Scientist: The starting design is a 70-residue minibinder against an IPExxxVDY family protein from Flavobacteriales.

The target, possibly one domain of that protein, is: MAKKYFLRDDITYDFGLIAVHSVIEGFSLAYILNKTLKGKFKRSFSNEIINSANFEFFKWEIKKENIDCSLISNQKKIKSKIKKSNTSLFFFEETKKVSLIDSLENVDYFIKINSGLEINFVVEKIKSLPEIILSYIINNKKIKSKFNLIID

The starting design is: SEEEELEELQEHIEWVMSPIKKSIAADVEIAKKASGKEREQALRKIKALRILLRKYERKLMRVLAKRAAQ

Co-folded model of the target and the binder:
């Protein structure tokens, strides 16, 4: 009894997490988000886990204004060569998508808000953008805990 | 455990399917009333949302099948 209360009440995930479905490339999405949110998402290599795995990562961090937000691609494309048949001299090149968070494979991007922006404001501001098919808040505690292991 | 992960995945899928359907309904209303580029945008979003909904529906069926097998 006491152990359950302590773990649940004492462990909170203060950051906001937004799933974004969009078919445009990360630089284009960052640009549109910067325009819409008056933000400064910039391509970053500072997260070692994301960088070493070759996923795109954009950071909007202004310590003086207490702003700390990230735009993270959940998808990357890898190319593989597939032989059409054992007797064919042809190789078929196939582009395969690999997800950063495999259980959320349909999500294209995440916006992580550590501080500086209110999550409902962000979702409401971006959901009408023509480049964003769908956006929603991820509140599931176990899903958010997976992000603590990967995304700072 | 795998069972707990499947339950969490099912909850996420069901959570997302509702706003997808709501967004489709909203864009259908826009497409009925708007013209030009606004109408085209709504139609493109409806098409993309229906494709996304079918992906989630298929994934839901796979998750339900896995849970029934346990």
């Amino acid at each position: 009894m006491a152990k359950k209360y302590f773990l649940r009440d004492d462990i909170t995930y203060d950051f906001g997490l937004i799933a974004v479905h969009s078919v445009i490339e990360g630089f284009s999405l960052a640009y549109i988000l910067n325009k819409t949110l008056k933000g400064k998402f910039k391509r970053s290599f500072s997260n070692e886990i994301i960088n070493s795995a070759n996923f795109e990562f954009f950071k909007w961090e202004i310590k003086k204004e207490n702003i700390d937000c990230s735009l993270i691609s959940n998808q990357k494309k890898i190319k593989s060569k597939i032989k059409k048949s054992n007797t064919s001299l042809f190789f078929f090149e196939e582009t395969k998508k690999v997800s950063l968070i495999d259980s959320l494979e349909n999500v294209d991007y995440f916006i992580k808000i550590n501080s500086g922006l209110e999550i409902n404001f962000v979702v409401e501001k971006i959901k009408s953008l023509p480049e964003i098919i769908l956006s929603y808040i991820i509140n599931n505690k176990k899903i958010k805990s997976k992000f603590n292991l990967i995304i700072d | 455990s795998e069972e707990e992960e499947l339950e969490e995945l099912q909850e996420h899928i069901e959570w997302v399917m509702s706003p997808i359907k709501k967004s489709i309904a909203a864009d259908v209303e826009i497409a009925k009333k708007a013209s030009g580029k606004e109408r085209e945008q709504a139609l493109r979003k409806i098409k993309a949302l229906r494709i996304l909904l079918r992906k989630y529906e298929r994934k839901l069926m796979r998750v339900l099948a896995k849970r029934a097998a346990q």

How does it sit?

Colleague: Every structure here is a prediction, and every binding outcome is inferred from those structures rather than measured. The binder lays two helices against the target. On the first, His12, Val16 and Ile20 cover target Leu104, Ile143, Tyr136 and Leu134, while Glu8 pairs with target Lys142. On the second, Ala48 and Leu49 meet target Ile133, and Leu52 and Tyr56 lie near target His21 and Asn106. Binder Lys45 and Lys59 hydrogen-bond to the target's backbone, and Lys59 also pairs with target Glu105.

Scientist: What does Lys55Phe do to the binder?

Colleague: It ranks lower, so the starting design remains the working design. On the second helix, the ring packs against target Asn106, which lysine only grazes, but the distant salt bridge from binder Glu8 to target Lys142 disappears. A hydrophobic ring may gain little beside a polar amide.

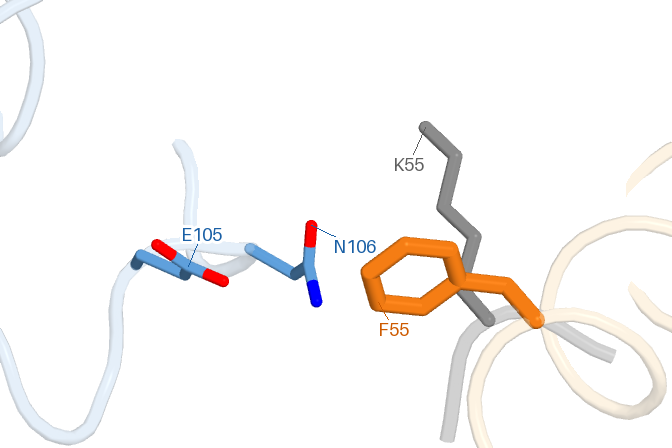
Lys55Phe beside target Glu105 and Asn106, with the old side chain gray, the new one orange and target residues blue. Only one of the repeated predictions is pictured each time, with dashes for its possible hydrogen bonds; some don't hold up in repeat predictions, and the text doesn't count them.

Scientist: And His12Tyr/Trp15Phe/Val63Leu?

Colleague: Predicted affinity rises, and this becomes the working design. Tyr12 keeps histidine's contacts with target Leu104 and Ile143, adding packing and a hydrogen bond with target Tyr136. Phe15 settles against that same ring, which tryptophan hardly reaches. Position 63 has no steady contact either way. Better coverage of Tyr136 is a plausible cause, but no single edit can take the credit.

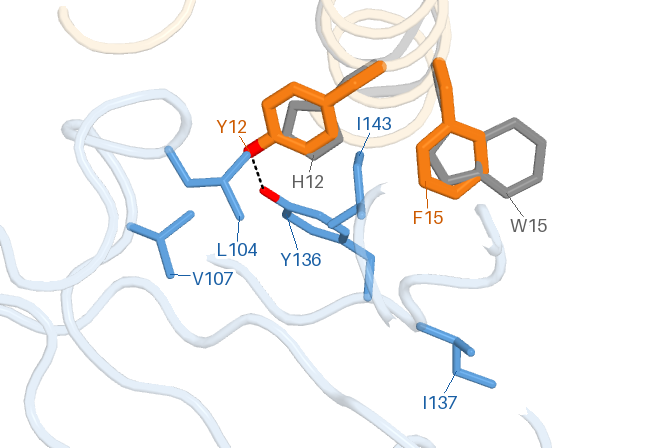
His12Tyr and Trp15Phe with target Leu104, Tyr136 and Ile143.

Scientist: How about Glu8Tyr/Leu9Val/Lys45Glu?

Colleague: Predicted affinity falls sharply, and the variant is dropped. It has no reliable placement on the target. In the working design, Glu8 rests against target Lys142, Leu9 brushes target Ser103, and Lys45 hydrogen-bonds to the backbone of target Leu129 and Ile132. Glutamate cannot donate such bonds, which may contribute, though the three edits cannot be separated.

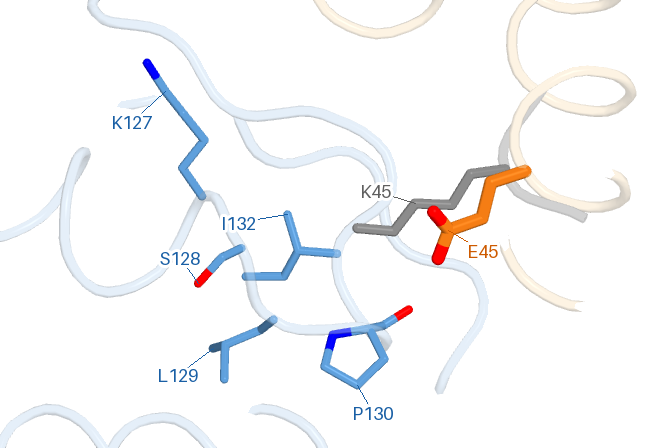
Lys45Glu, laid onto the earlier design's pose, near target Leu129, Pro130 and Ile132.

Scientist: What happens with Tyr56Ser?

Colleague: It ranks much lower, so tyrosine stays. Serine hydrogen-bonds to target Asn106 but gives up the ring's packing against that residue and His21. The binder shifts: its Glu8 and Glu11 meet target Ser103, while its Tyr12 loses contact with target Leu104 and the hydrogen bond to Tyr136. Tyrosine seems to help seat the whole binder.

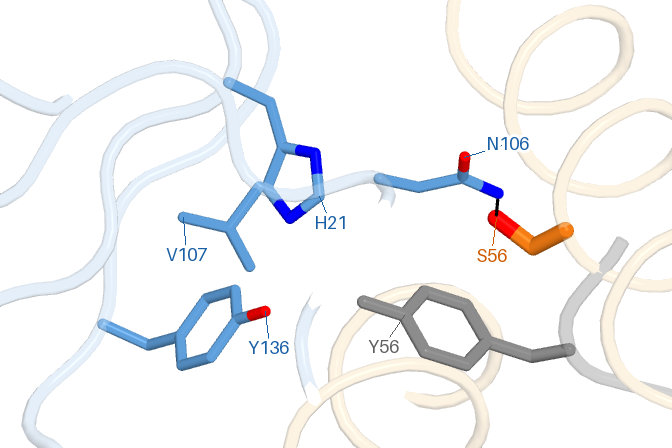
Tyr56Ser with target His21, Asn106, Val107 and Tyr136.

Scientist: And Leu6Met, on the first helix?

Colleague: That is predicted to boost binding, and it joins the working design. Neither side chain touches the target steadily, so the contacts don't explain the gain.

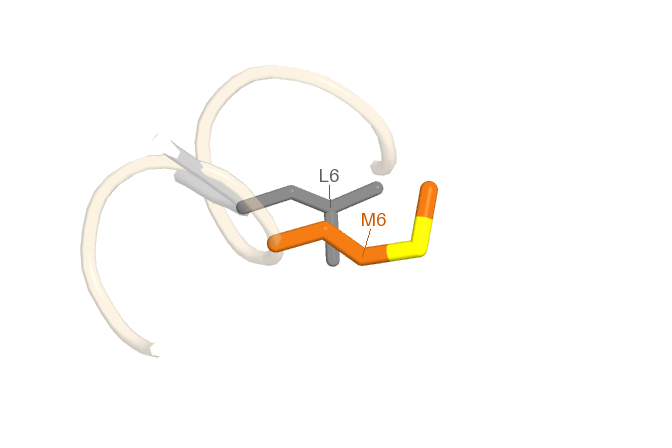
Leu6Met, with no target residue close enough to draw.

Scientist: What about Tyr56Phe?

Colleague: Predicted affinity decreases greatly, and the edit is rejected. Phenylalanine still packs against target His21 and Asn106, and the only contact lost is between binder Leu49 and target Leu134. That hardly accounts for the drop. Since serine also fares badly, I infer that this site wants both the ring and its hydroxyl.

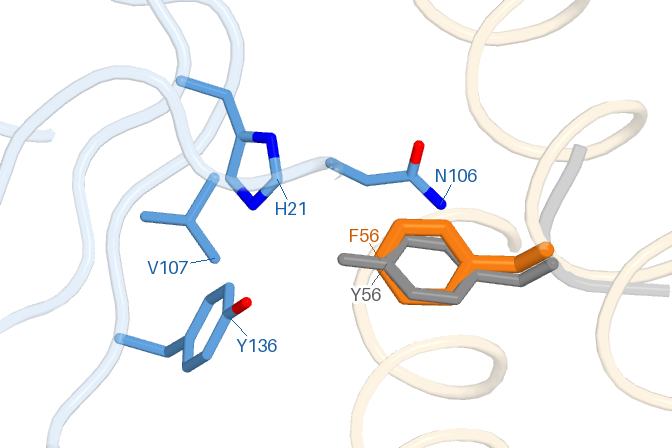
Tyr56Phe with target His21, Asn106, Val107 and Tyr136.

Scientist: How does Pro19Leu fare?

Colleague: It ranks higher and enters the working design. Proline just skims target Leu134, whereas leucine packs against target Tyr136. Elsewhere, binder Glu8 meets target Asn140, binder Lys59 packs against target Glu105, and binder Arg62 forms a salt bridge with that glutamate. Leucine probably helps by covering the aromatic ring and restoring a backbone hydrogen-bond donor to the first helix.

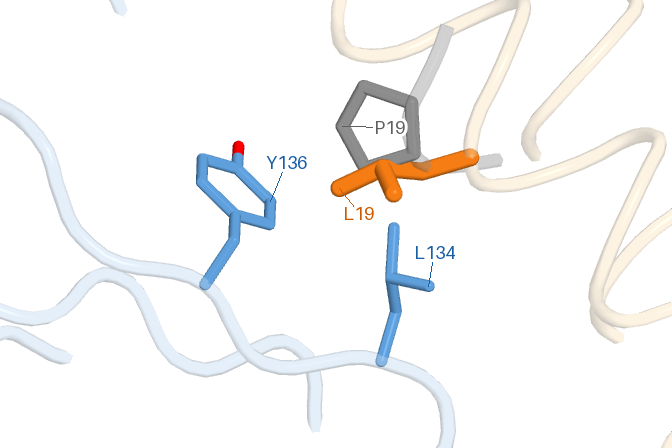
Pro19Leu beside target Leu134 and Tyr136.

Scientist: What does Glu8Gln do?

Colleague: Predicted affinity is about the same, so glutamate stays. Glutamine loses the hydrogen bond to target Asn140 and only grazes it and Lys142. Those contacts appear dispensable.

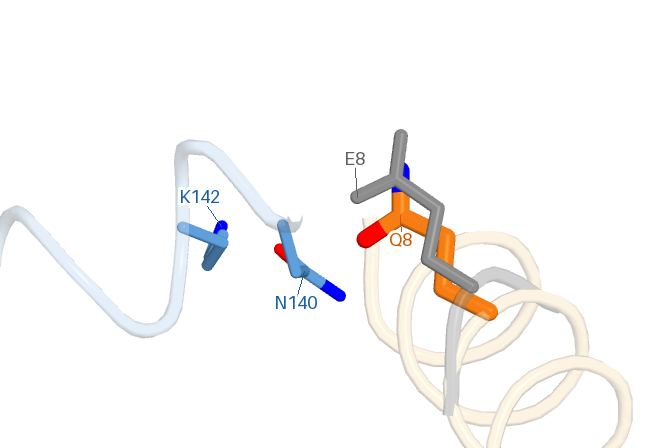
Glu8Gln near target Asn140 and Lys142.

Scientist: And Glu57Met?

Colleague: It ranks level with the working design and isn't kept. This second-helix position has no steady target contact with either residue, which fits the result.

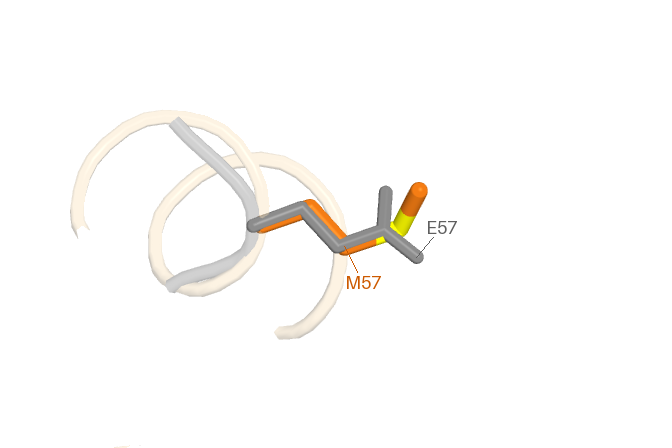
Glu57Met, with no target residue within drawing range.

Scientist: What comes of Lys45Asp/Leu49Val/Lys55Thr?

Colleague: The combination is predicted to diminish binding and is set aside. All three side chains get shorter. Asp45 loses the backbone hydrogen bonds and the packing against target Pro130. Val49 leaves target Leu134 and scarcely reaches Ile133, while Thr55 only brushes target Asn106. Binder Glu8, Tyr12 and Lys59 also lose contacts. The interface seems to loosen broadly, with no one edit clearly responsible.

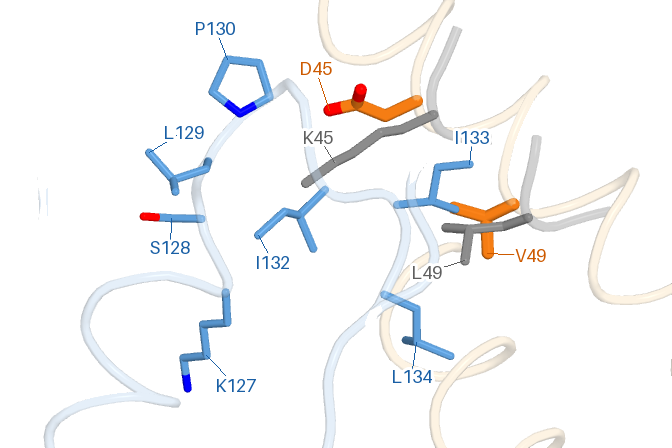
Lys45Asp and Leu49Val with target Leu129, Pro130, Ile132, Ile133 and Leu134.

Scientist: What about Lys55Asn?

Colleague: Predicted binding hardly changes, and lysine stays. Asparagine makes only glancing contact with target Asn106, so the lysine's packing there seems to add little.

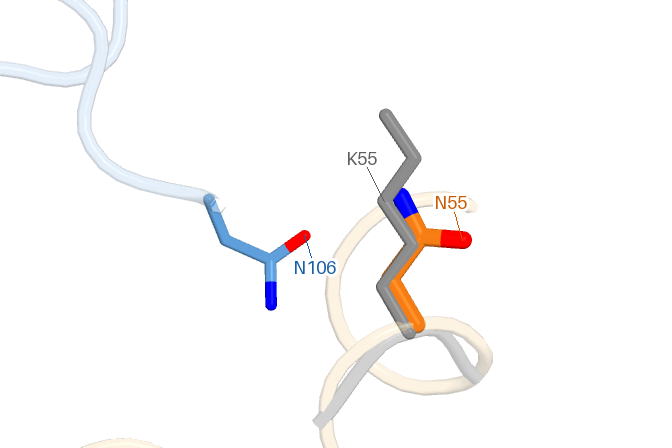
Lys55Asn beside target Asn106.

Scientist: And Lys45Arg?

Colleague: It ranks about equally and isn't adopted. Arginine has no steady target contact, giving up the bonds to the backbone of target Leu129 and Ile132. Losing those bonds alone therefore seems unlikely to explain the earlier acidic variants. Positive charge may matter, or their accompanying edits may.

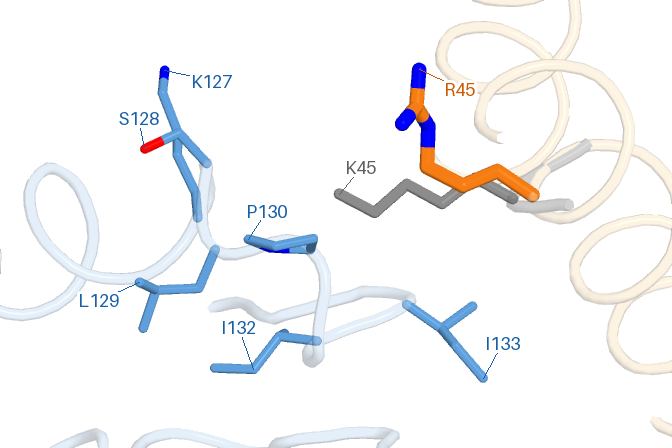
Lys45Arg near target Leu129, Pro130 and Ile132.

Scientist: How does Leu19Tyr compare?

Colleague: Predicted affinity holds steady, so leucine remains. Tyrosine packs against target Leu134 as well as Tyr136, and binder Glu8 gains a hydrogen bond to the backbone of target Lys142. Either large side chain seems adequate, and the extra contacts bring no clear benefit.

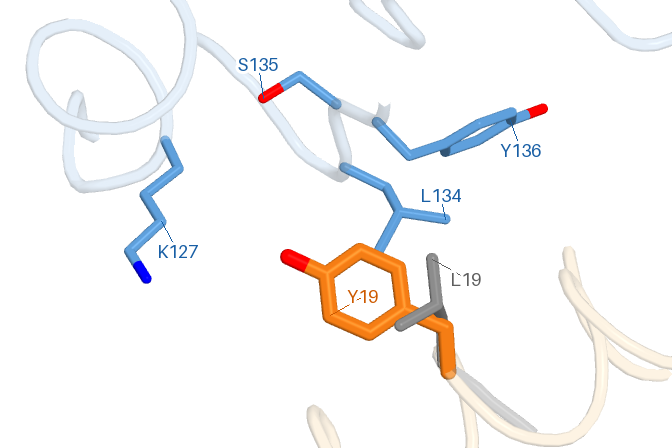
Leu19Tyr with target Leu134 and Tyr136.

Scientist: What about the reversal, Tyr12His?

Colleague: It ranks much the same, and tyrosine is retained. Histidine keeps target Ile143 but loses Leu104 and Tyr136, including the hydrogen bond. Binder Phe15 also leaves target Tyr136, and binder Glu8 stops packing against target Asn140. Tyr12 thus looks optional in this design, perhaps because binder Leu19 now helps cover Tyr136.

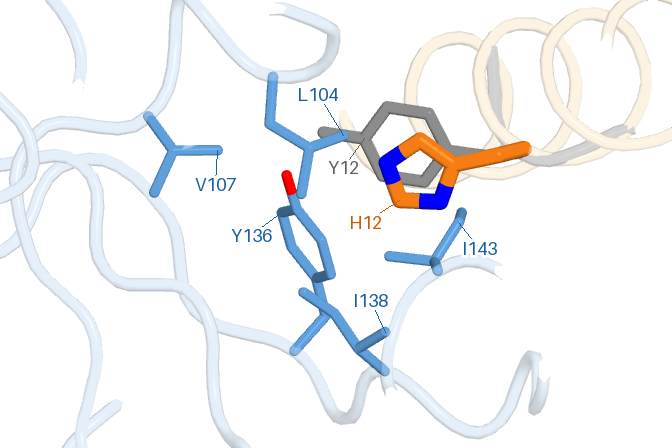
Tyr12His with target Leu104, Tyr136 and Ile143.

Scientist: And Ser1Asp?

Colleague: Predicted affinity is essentially unchanged, so it isn't carried forward. At the binder's tip, both residues merely graze target Lys142, and the added charge forms no salt bridge.

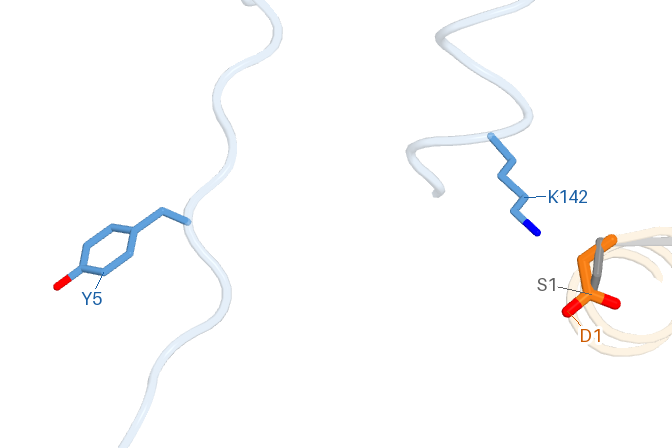
Ser1Asp near target Tyr5 and Lys142.

Scientist: What does Arg62Tyr do?

Colleague: It leaves predicted binding about where it is, and arginine stays. Tyrosine loses the salt bridge to target Glu105 and finds no steady replacement. Binder Lys59 also pairs with that glutamate, which may make arginine redundant.

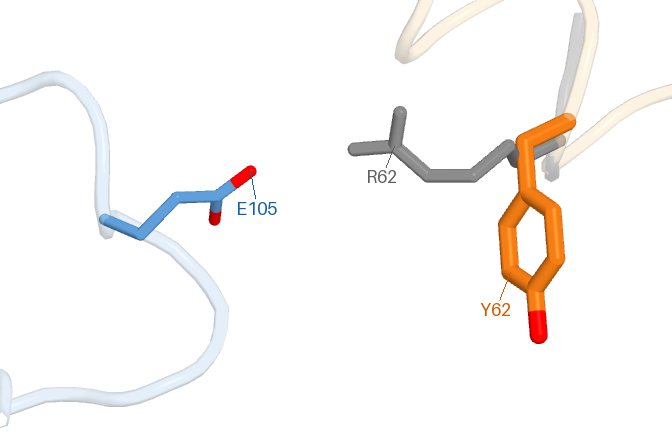
Arg62Tyr near target Glu105.

Scientist: How about Ala48Pro?

Colleague: The ranking barely moves, and alanine is kept. Both residues pack against target Ile133. Binder Gln41 gains contact with target Pro130, and binder Glu8 bonds to the backbone of target Lys141 and Lys142. Proline usually strains a helix, so I would treat this tolerance cautiously.

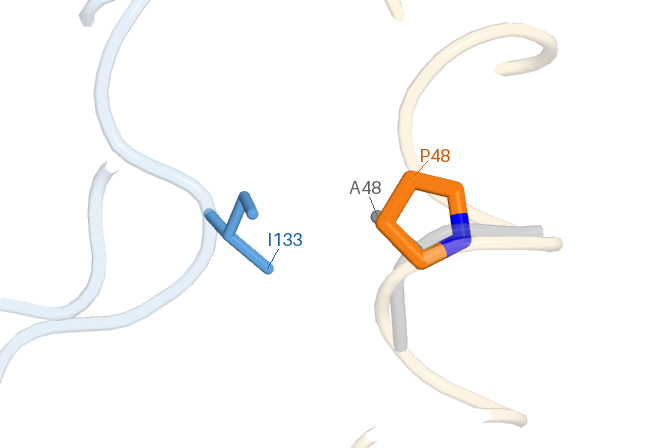
Ala48Pro against target Ile133.

Scientist: And Leu52Ile?

Colleague: Predicted affinity is similar, and the working design stands. Isoleucine keeps target His21 and trades Leu134 for Ile133, while binder Leu19 picks up target Leu134. Either hydrophobic shape appears to fit.

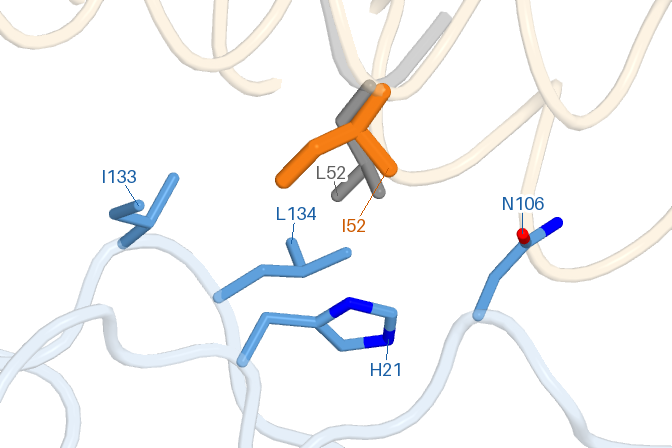
Leu52Ile with target His21, Asn106, Ile133 and Leu134.

Scientist: Which design comes out best overall?

Colleague: The one carrying Leu6Met/His12Tyr/Trp15Phe/Pro19Leu/Val63Leu. It ranks far higher than the start, with a confidently predicted interface.

Its sequence is: SEEEEMEELQEYIEFVMSLIKKSIAADVEIAKKASGKEREQALRKIKALRILLRKYERKLMRLLAKRAAQ

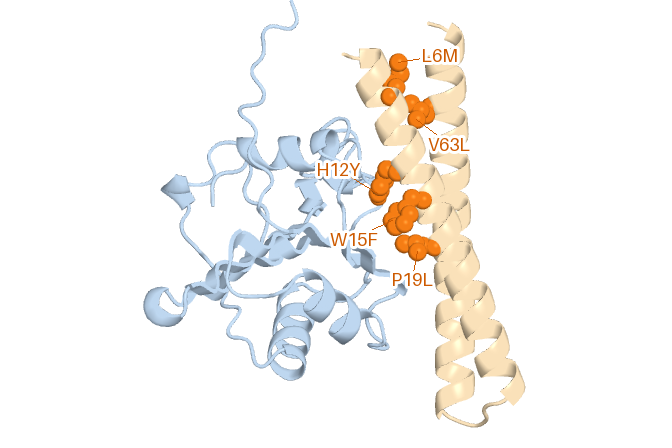
The final complex, with the target pale blue, the binder pale orange and side chains that differ from the start as orange spheres.

Scientist: So what does this target want from a binder?

Colleague: The predictions favor hydrophobic coverage of target Ile133, Leu134 and Tyr136. Binder positions 12, 15, 16 and 19 surround Tyr136, with leucine or tyrosine serving at 19. Binder Ile20, Ala48, Leu49 and Leu52 cover the other two, and isoleucine also works at 52. The clearest requirement is binder Tyr56, ring and hydroxyl together, against target His21 and Asn106. Methionine is favored at 6, for reasons the contacts don't reveal.

Around this core, binder Lys59 meets target Ser103 and Glu105, though it is never varied. Lysine or arginine suits 45, and the polar contacts at 8 and 62 each look expendable. The predictions argue against proline at 19, phenylalanine at 55, and serine or phenylalanine at 56. An acid at 45 and valine at 49 also deserve caution, although they appear only alongside other edits.